Designing a minibinder against a DUF2591 domain-containing protein

The starting design is a 91-residue minibinder that lays its first and third helices across the strands and loops of a DUF2591 domain-containing protein from Pseudomonadota. All structures and binding effects here come from computation rather than measurement.

Target: MTRMIEVKVAELSGRALDWAVDAVVSGRPLEVRHHKSGNGEWAFFHEDIPYQQGPAPYSTDWAKGGPLIQKYRISVTGPGHSLGFWSAHMLGSEVMSSCQGLNALQAACRRLVYERLGDTVSVPAELVGGGV

Starting design: NERLFKLAQKFKEKFMKRAKKALKKFDFSDSDESARKLIRKIRKIFKKILKKFFKKHNFSPEERDGLREFLKQLMREVVEYIREKRRKARQ

Backbone model:
């Protein structure tokens, strides 16, 4: 089994964020393992079925992430200030605060993960720093 | 700027923790006056944290203006949360 680390949702990005989004939308987190071929590459698995490409690039590809905004009724706000922070929120949620991101998809994806998994997420260590 | 983003997130965590504590025992079906008193209490907490935040860090005028706008957005989010919870409590 791969090593898991706790990451604040506000700090999730890249493949770690996409992995967390996929866990939410599919309901079944992908496992990260070394590929059996032995070349050192990581592969994704779900109940021993390999997923060669891993989670969809929800946080970087509008075709994948954009539909989530509508499906989960995520409100996205552009920056009203010079710092450039995008915000995403869900009206009526028991979760009080918005999430921030460097762009709309990142903010929305973080907010969805925050809504369903809380303010910290246990993610495979290999996805942090390696796939950003 | 990643430094400013991280500092803004630390402020947000501190403020939201204090706001959640103030909300924990509040009856959302209570009077409008009680809700206004709650919001005023939370606004005082926000102002105290904001004052300490700007004293602790050296920010340029542009950075201060941008951070002030973002941080005021957080206060508005708490107010809207209270208003929405009250609307649900009256349904």
């Amino acid at each position: 089994m791969t090593r898991m680390i706790e990451v604040k949702v506000a700090e999730l990005s890249g493949r770690a964020l996409d992995w967390a989004v996929d866990a939410v939308v599919s309901g079944r987190p992908l496992e990260v393992r070394h590929h059996k071929s032995g070349n050192g590459e990581w592969a994704f698995f779900h109940e021993d079925i390999p997923y060669q490409q891993g989670p969809a690039p929800y946080s970087t590809d509008w075709a994948k992430g954009g539909p989530l905004i509508q499906k989960y009724r995520i409100s996205v706000t552009g920056p009203g200030h010079s710092l450039g922070f995008w915000s995403a929120h869900m009206l009526g949620s028991e979760v009080m605060s918005s999430c921030q991101g460097l762009n709309a998809l990142q903010a929305a994806c973080r907010r969805l993960v925050y809504e369903r998994l809380g303010d910290t997420v246990s993610v495979p260590a290999e996805l942090v720093g390696g796939g950003v | 700027n990643e430094r400013l983003f991280k500092l803004a997130q630390k402020f947000k965590e501190k403020f939201m923790k204090r706001a959640k504590k103030a909300l924990k025992k509040f009856d959302f079906s209570d009077s409008d006056e009680s809700a206004r008193k709650l919001i005023r209490k939370i606004r005082k907490i926000f102002k105290k944290i904001l004052k300490k935040f700007f004293k602790k860090h050296n920010f340029s005028p542009e950075e201060r203006d941008g951070l002030r706008e973002f941080l005021k957005q957080l206060m508005r989010e708490v107010v809207e949360y209270i208003r929405e919870k009250r609307r649900k409590a009256r349904q």

The binder's F5, A8 and F70 gather around target F85, while its M16, K20, L23, V78 and Y81 surround target M96. Between these patches, the binder's Q9, K12, Q73 and E77 hydrogen-bond to the target's strand and loop residues. Each variant is built on the incumbent, the best design so far, and compared with it.

1. Is the pair Q9H and E77I affinity-enhancing, affinity-reducing or affinity-neutral? Affinity-reducing, by prediction. In helix 1, H9 loses the hydrogen bond to target Q100. In helix 3, I77 rests against target H89 but cannot replace glutamate's bonds to target S98. Either polar loss could be responsible, and the starting design stays.

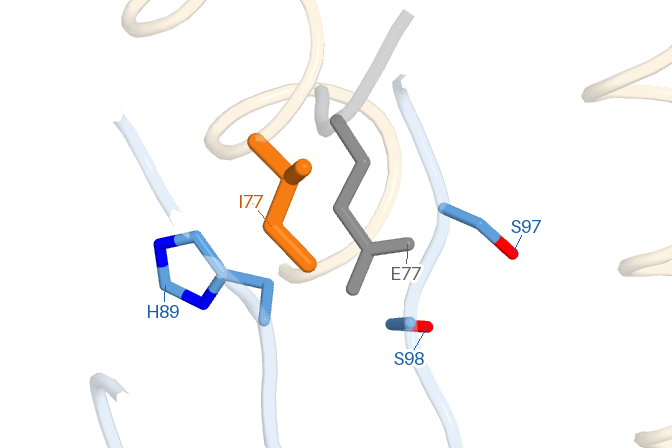
E77I near target H89, S97 and S98, with the old side chain gray, the new one orange and target residues blue. Dashes in these pictures mark polar contacts in a single prediction; the text counts only contacts that most of the models share.

2. Do M16R and Y81F compromise binding? No, predicted binding is about unchanged. R16 keeps methionine's contact with target M96 and adds a salt bridge to target E94 and a hydrogen bond to target Y114. F81 shifts from target M96 to E94 and V95. Gains and losses may cancel, and neither edit is kept.

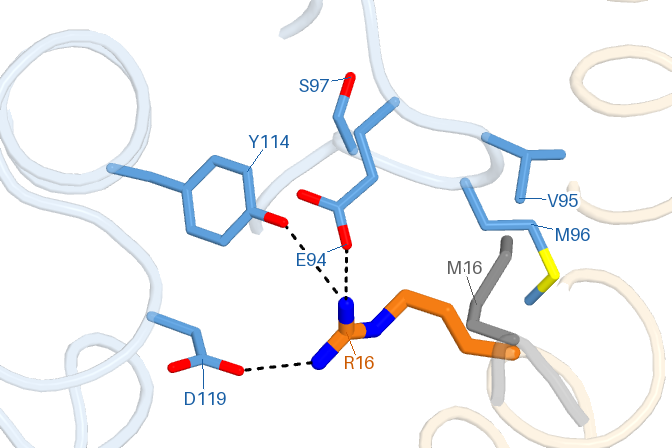
M16R among target E94, M96, S97 and Y114.

3. Is the variant with L4I and E13R a stronger binder than the incumbent? No, it is computed to be equivalent and is set aside. I4 meets target L83, which leucine only grazed. R13 replaces a salt bridge to target K8 with neighbouring positive charges, so that bridge seems dispensable, unless I4 compensates.

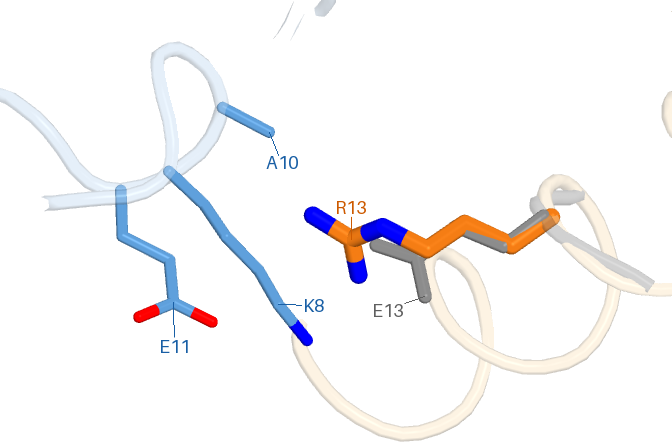
E13R beside target K8, A10 and E11.

4. How does the pair K12N and K85R affect affinity? It is predicted to be greatly affinity-enhancing, and this variant becomes the incumbent. The contacts do not readily explain why: N12 gives up lysine's hydrogen bonds to target S98 and Q100, and R85 loses the salt bridge to target E94. Elsewhere, the binder's L4 settles against target F85 and its Q9 bonds to the backbone of target A10. Shorter, neutral asparagine may let helix 1 sit better, but neither edit is tested alone.

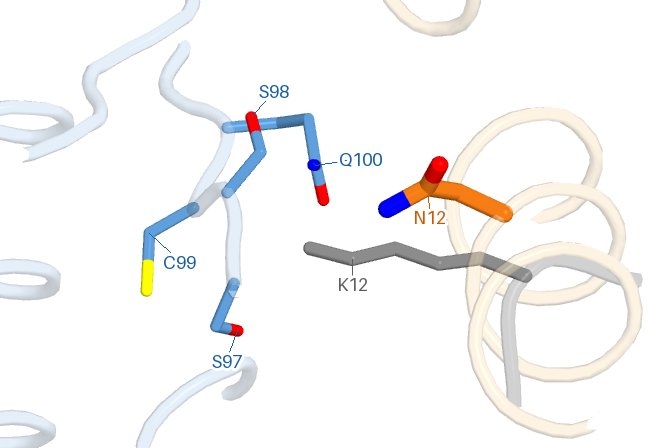
K12N beside target S97, S98 and Q100.

5. Is binding compromised by A19Q and K20R? It isn't; it is predicted to strengthen, and both edits carry forward. Where alanine scarcely reached target M96, Q19 lies against it and bonds to its backbone. R20 keeps lysine's bond to that backbone and adds one to target S97, while the binder's N12 now bonds to target S98. Long hydrogen-bond donors appear to suit this loop's exposed backbone.

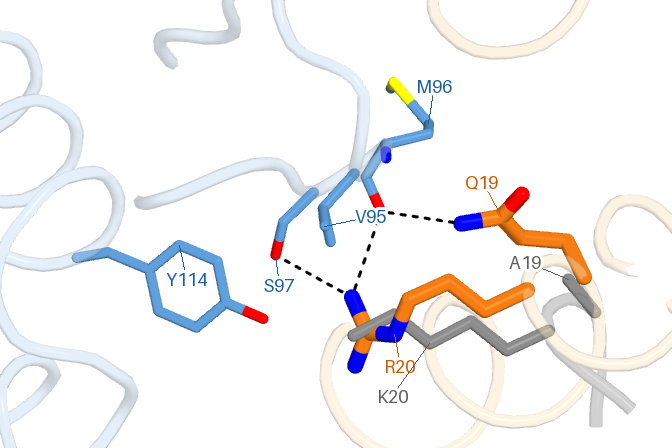
A19Q and K20R along target V95, M96 and S97.

6. Does the variant with Q9E and E69P bind more strongly than the incumbent? No, it is modelled as weaker and dropped. E9 still touches target A10 but loses the backbone hydrogen bond, perhaps because glutamate lacks glutamine's donor group. P69 keeps the contact with target H81, though proline may strain helix 3.

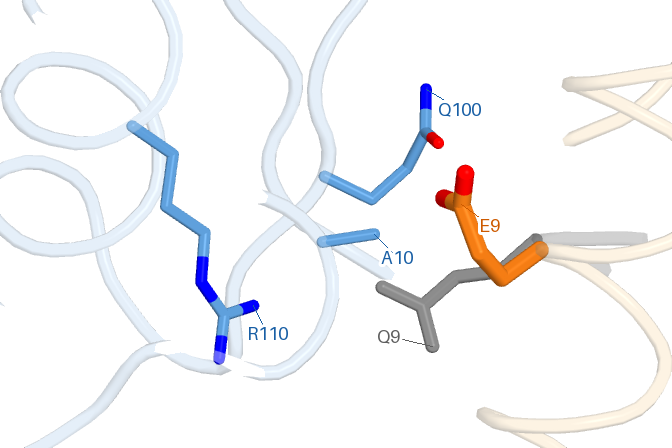
Q9E near target A10, Q100 and R110.

7. Where do M16V and Y81V fall: enhancing, reducing or neutral? Strongly affinity-reducing, as computed, so both are discarded. Methionine spanned target M96, S97 and S98, whereas V16 reaches only S97. V81 still meets target L91 and M96 but loses tyrosine's bonds to the backbone of target S93 and E94. Valine is probably too short at one or both sites.

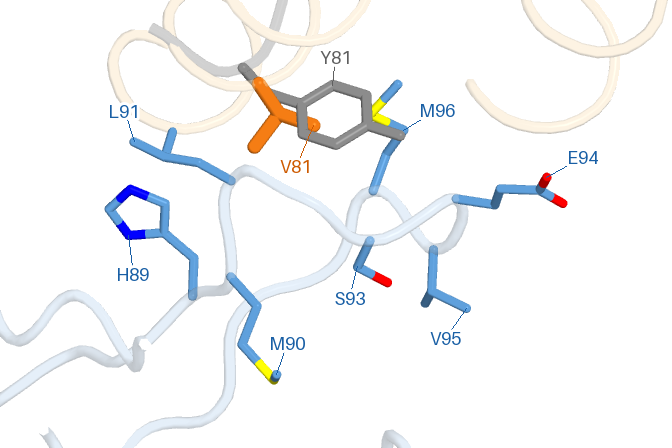
Y81V beside target L91, S93, E94 and M96.

8. Do L4Y and F5N compromise binding? Yes, predicted binding suffers, and the incumbent stays. Y4 moves from target F85 to L83. Phenylalanine at position 5 covered target F85, Q100, G101 and L102, but small, polar N5 retains only F85, which suggests this surface favors a broad nonpolar side chain.

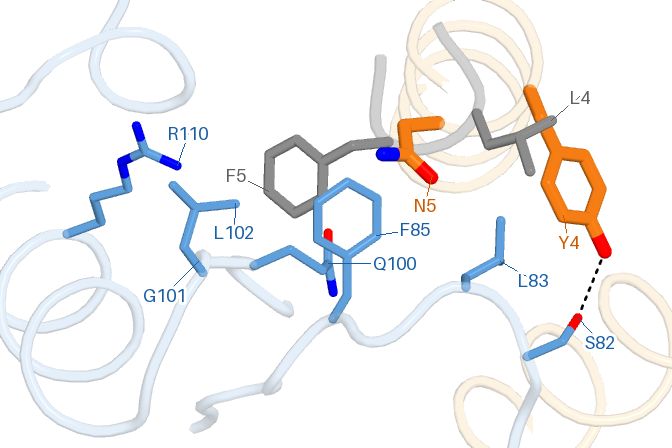
L4Y and F5N near target L83, F85, Q100 and L102.

9. Is the variant with L23M and L74A a stronger binder? No, it is predicted to be equivalent and is not adopted. M23 only brushes target M96, as leucine did, and A74 gives up faint contact with target S98 and Q100. Neither position seems to contribute much directly.

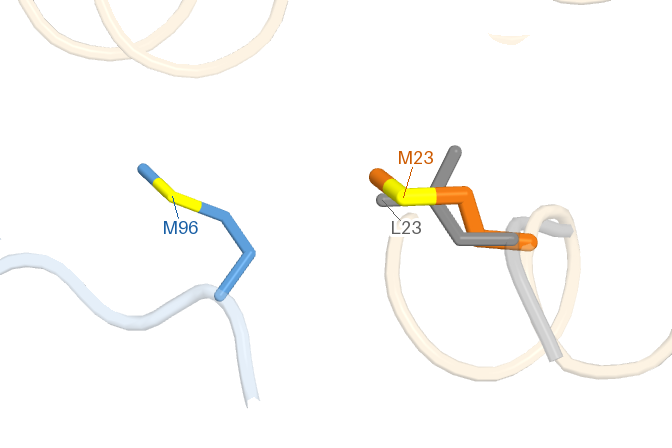
L23M near target M96.

10. Which category fits E77I and Y81E? Strongly affinity-reducing, by prediction, and they are rejected. The variant has no reliable modelled placement, so its new contacts are unknown. It removes E77's hydrogen bonds to target S87 and S98 along with the ring lying on target L91 and M96, plausibly unseating helix 3.

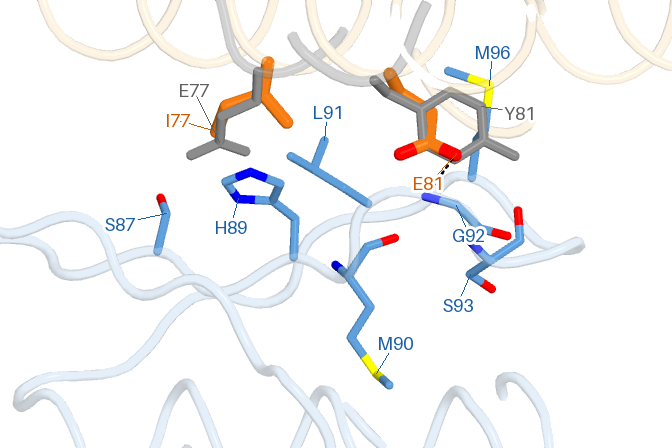
E77I and Y81E with target S87, H89, L91 and M96.

11. Does binding suffer with L67F and V78Q? Yes, it is predicted to weaken greatly, so neither is kept. F67 still meets target L83, and Q78 still meets target M96, but the binder's N12 and Q19 lose bonds to target Q100 and M96. Added bulk, or a polar amide in a greasy patch, may shift the helices.

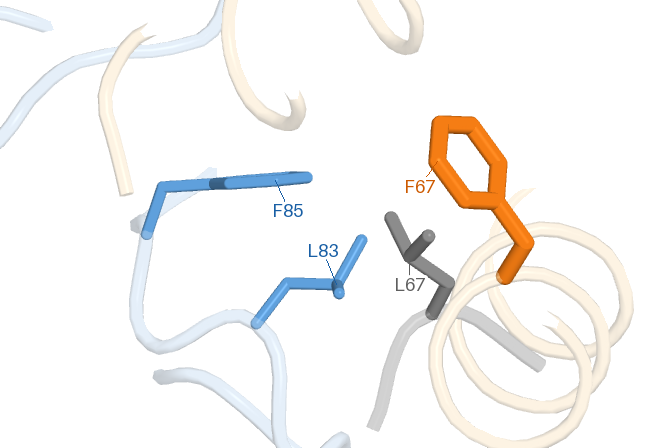
L67F beside target L83 and F85.

12. Does the variant with M16Q and Y81K outbind the incumbent? No, it is computed to be far weaker and is discarded. Q16 bonds to the backbone of target S98 but leaves target M96. K81 keeps touching target L91 and M96 and bonds to the loop's backbone, yet brings positive charge near target R111. The new bonds apparently cannot offset that repulsion or the lost nonpolar bulk.

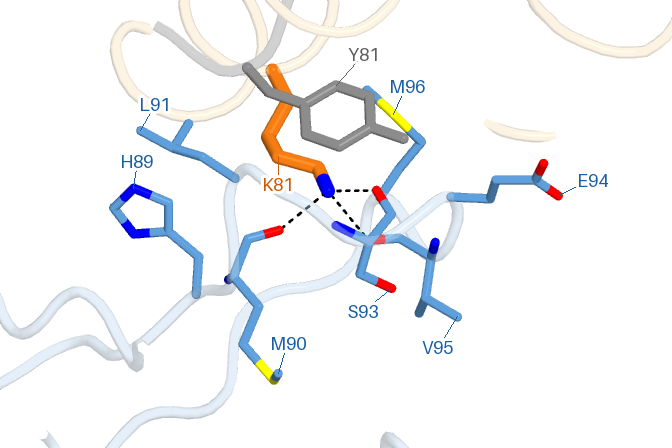
Y81K among target H89, M90, L91, S93 and M96.

13. Are F5T and R20S enhancing, reducing or neutral? Affinity-reducing, in the prediction, and the incumbent holds. T5 keeps target F85 but lets go of target Q100, G101 and L102. S20 makes no lasting contact where arginine bonded to target M96 and S97. Both replacements look too short.

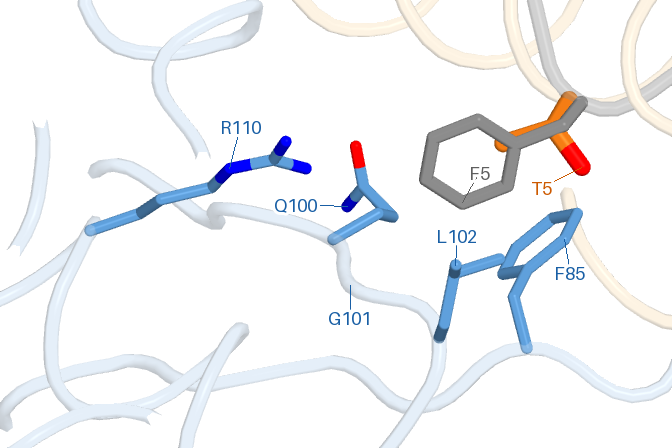
F5T near target F85, Q100, G101 and L102.

14. Do N58K and Q73L compromise binding? No, predicted binding is intact, though the edits are not adopted. Loop position 58 has no stable target contact either way. L73 stays against target T77 but loses the bond to target S87. The binder's E77 gains bonds to target T77 and H89, possibly compensating.

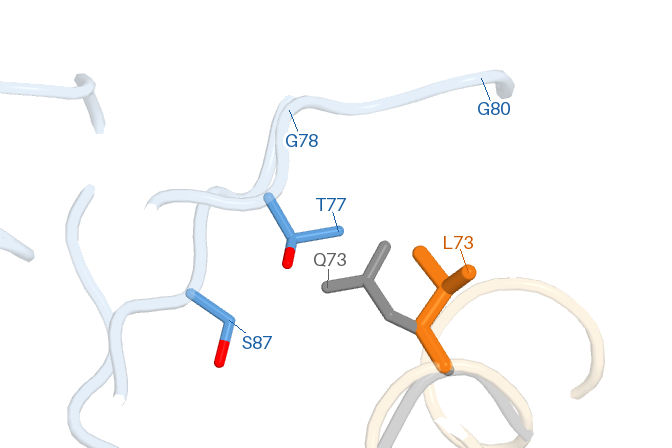
Q73L beside target T77 and S87.

15. Is the variant with F5I and A8R stronger than the incumbent? No, it is modelled as far weaker and dropped. I5 retains only target F85. R8 keeps alanine's contact with that residue and bonds to the backbone of target L83, but the binder's Q19 and R20 lose bonds to target M96 and S97. Arginine's bulk may displace helix 1.

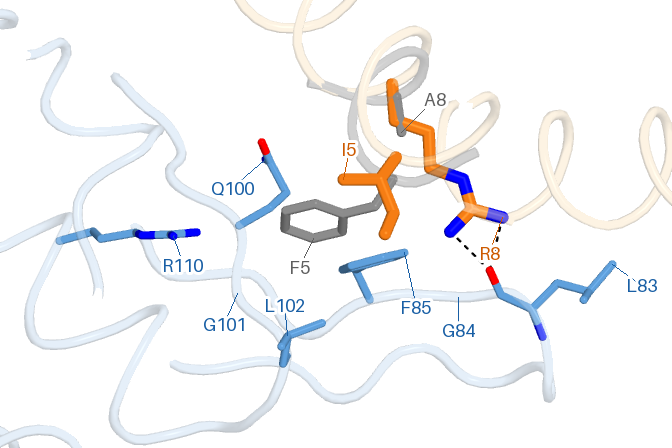
F5I and A8R around target L83, F85 and Q100.

16. How should F5I with E84D be categorised? As affinity-reducing, by prediction, so the incumbent remains. D84 touches target L91 just as glutamate did, while I5 again loses target Q100, G101 and L102. The missing ring is the likelier cause, since a branched chain covers less surface.

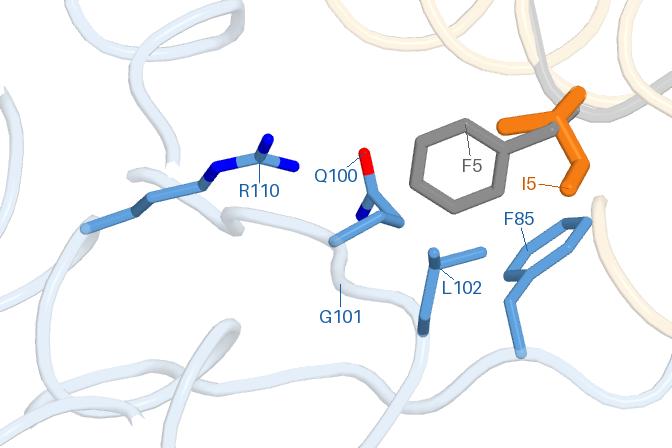
F5I near target F85, Q100, G101 and L102.

17. Is binding compromised by R20F and E77R? Yes, severely in the prediction, and both are rejected. F20 touches target V95 but cannot form arginine's bonds to target M96 and S97. R77 keeps contact with target H89 and bonds to target T77, abandoning target S87 and S98. Those serines probably favor glutamate's accepting oxygens.

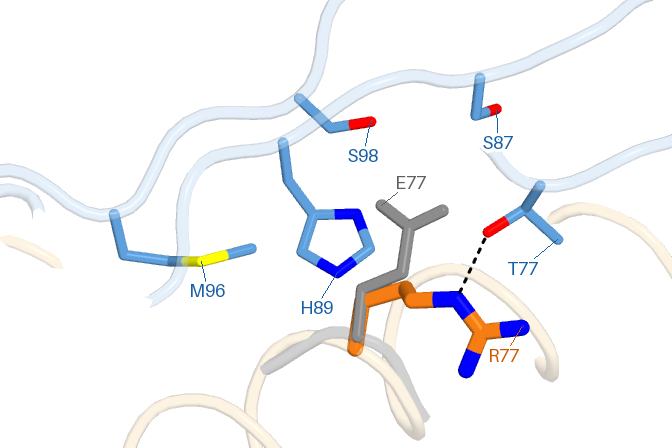
E77R among target T77, S87, H89 and S98.

18. Does the variant with F5I and L74D bind more strongly? No, it is predicted to be far weaker, and the incumbent stands. I5 once more holds only target F85. D74 just grazes target S98, where leucine grazed S98 and Q100. The drop exceeds that of F5I with E84D, hinting that a partly buried charge is costly where alanine was tolerated.

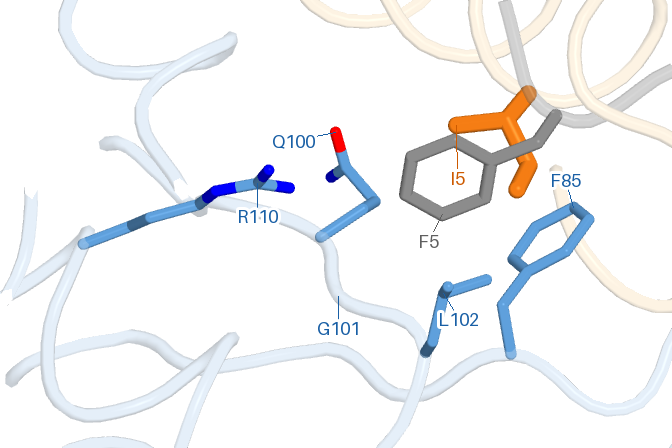
F5I beside target F85, Q100 and L102.

The best design overall is variant 5, carrying K12N, A19Q, K20R and K85R. It has a confidently modelled interface and is predicted to bind far better than the start.

Final design: NERLFKLAQKFNEKFMKRQRKALKKFDFSDSDESARKLIRKIRKIFKKILKKFFKKHNFSPEERDGLREFLKQLMREVVEYIRERRRKARQ

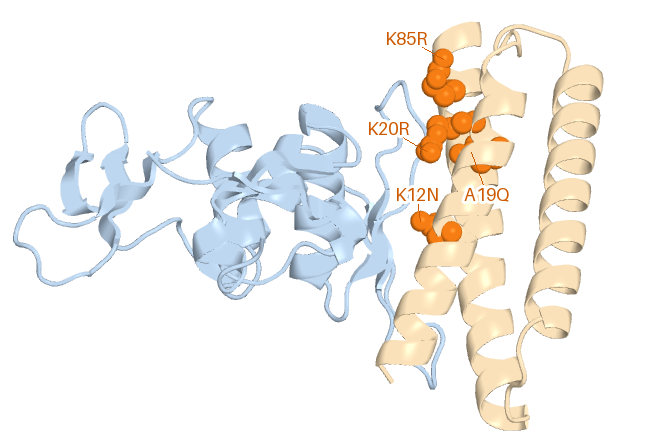
The final complex, target pale blue and binder pale orange, with side chains that differ from the start as orange spheres.

What does this target want from a binder? Because every variant pairs two edits, single-position preferences are inferences. The predictions favor an aromatic ring at binder position 5, spread over target F85 and Q100 to L102, with a small residue at 8. Around target M96, they favor a long side chain at 16, a nonpolar one at 78 and an aromatic at 81. They also favor well-placed hydrogen bonds: Q9 to target A10, N12 to target S98 and Q100, Q19 and R20 to the target's M96–S97 stretch, and E77 to target S87 and S98. R85 accompanies N12 in the largest gain, though it makes little contact.

Binder positions 13, 23, 58 and 73 appear tolerant. The predictions argue against shrinking 5, 16, 20 or 81, adding bulk at 8 or 67, placing charge at 74 or 81, putting proline in helix 3, and replacing the glutamate at 77.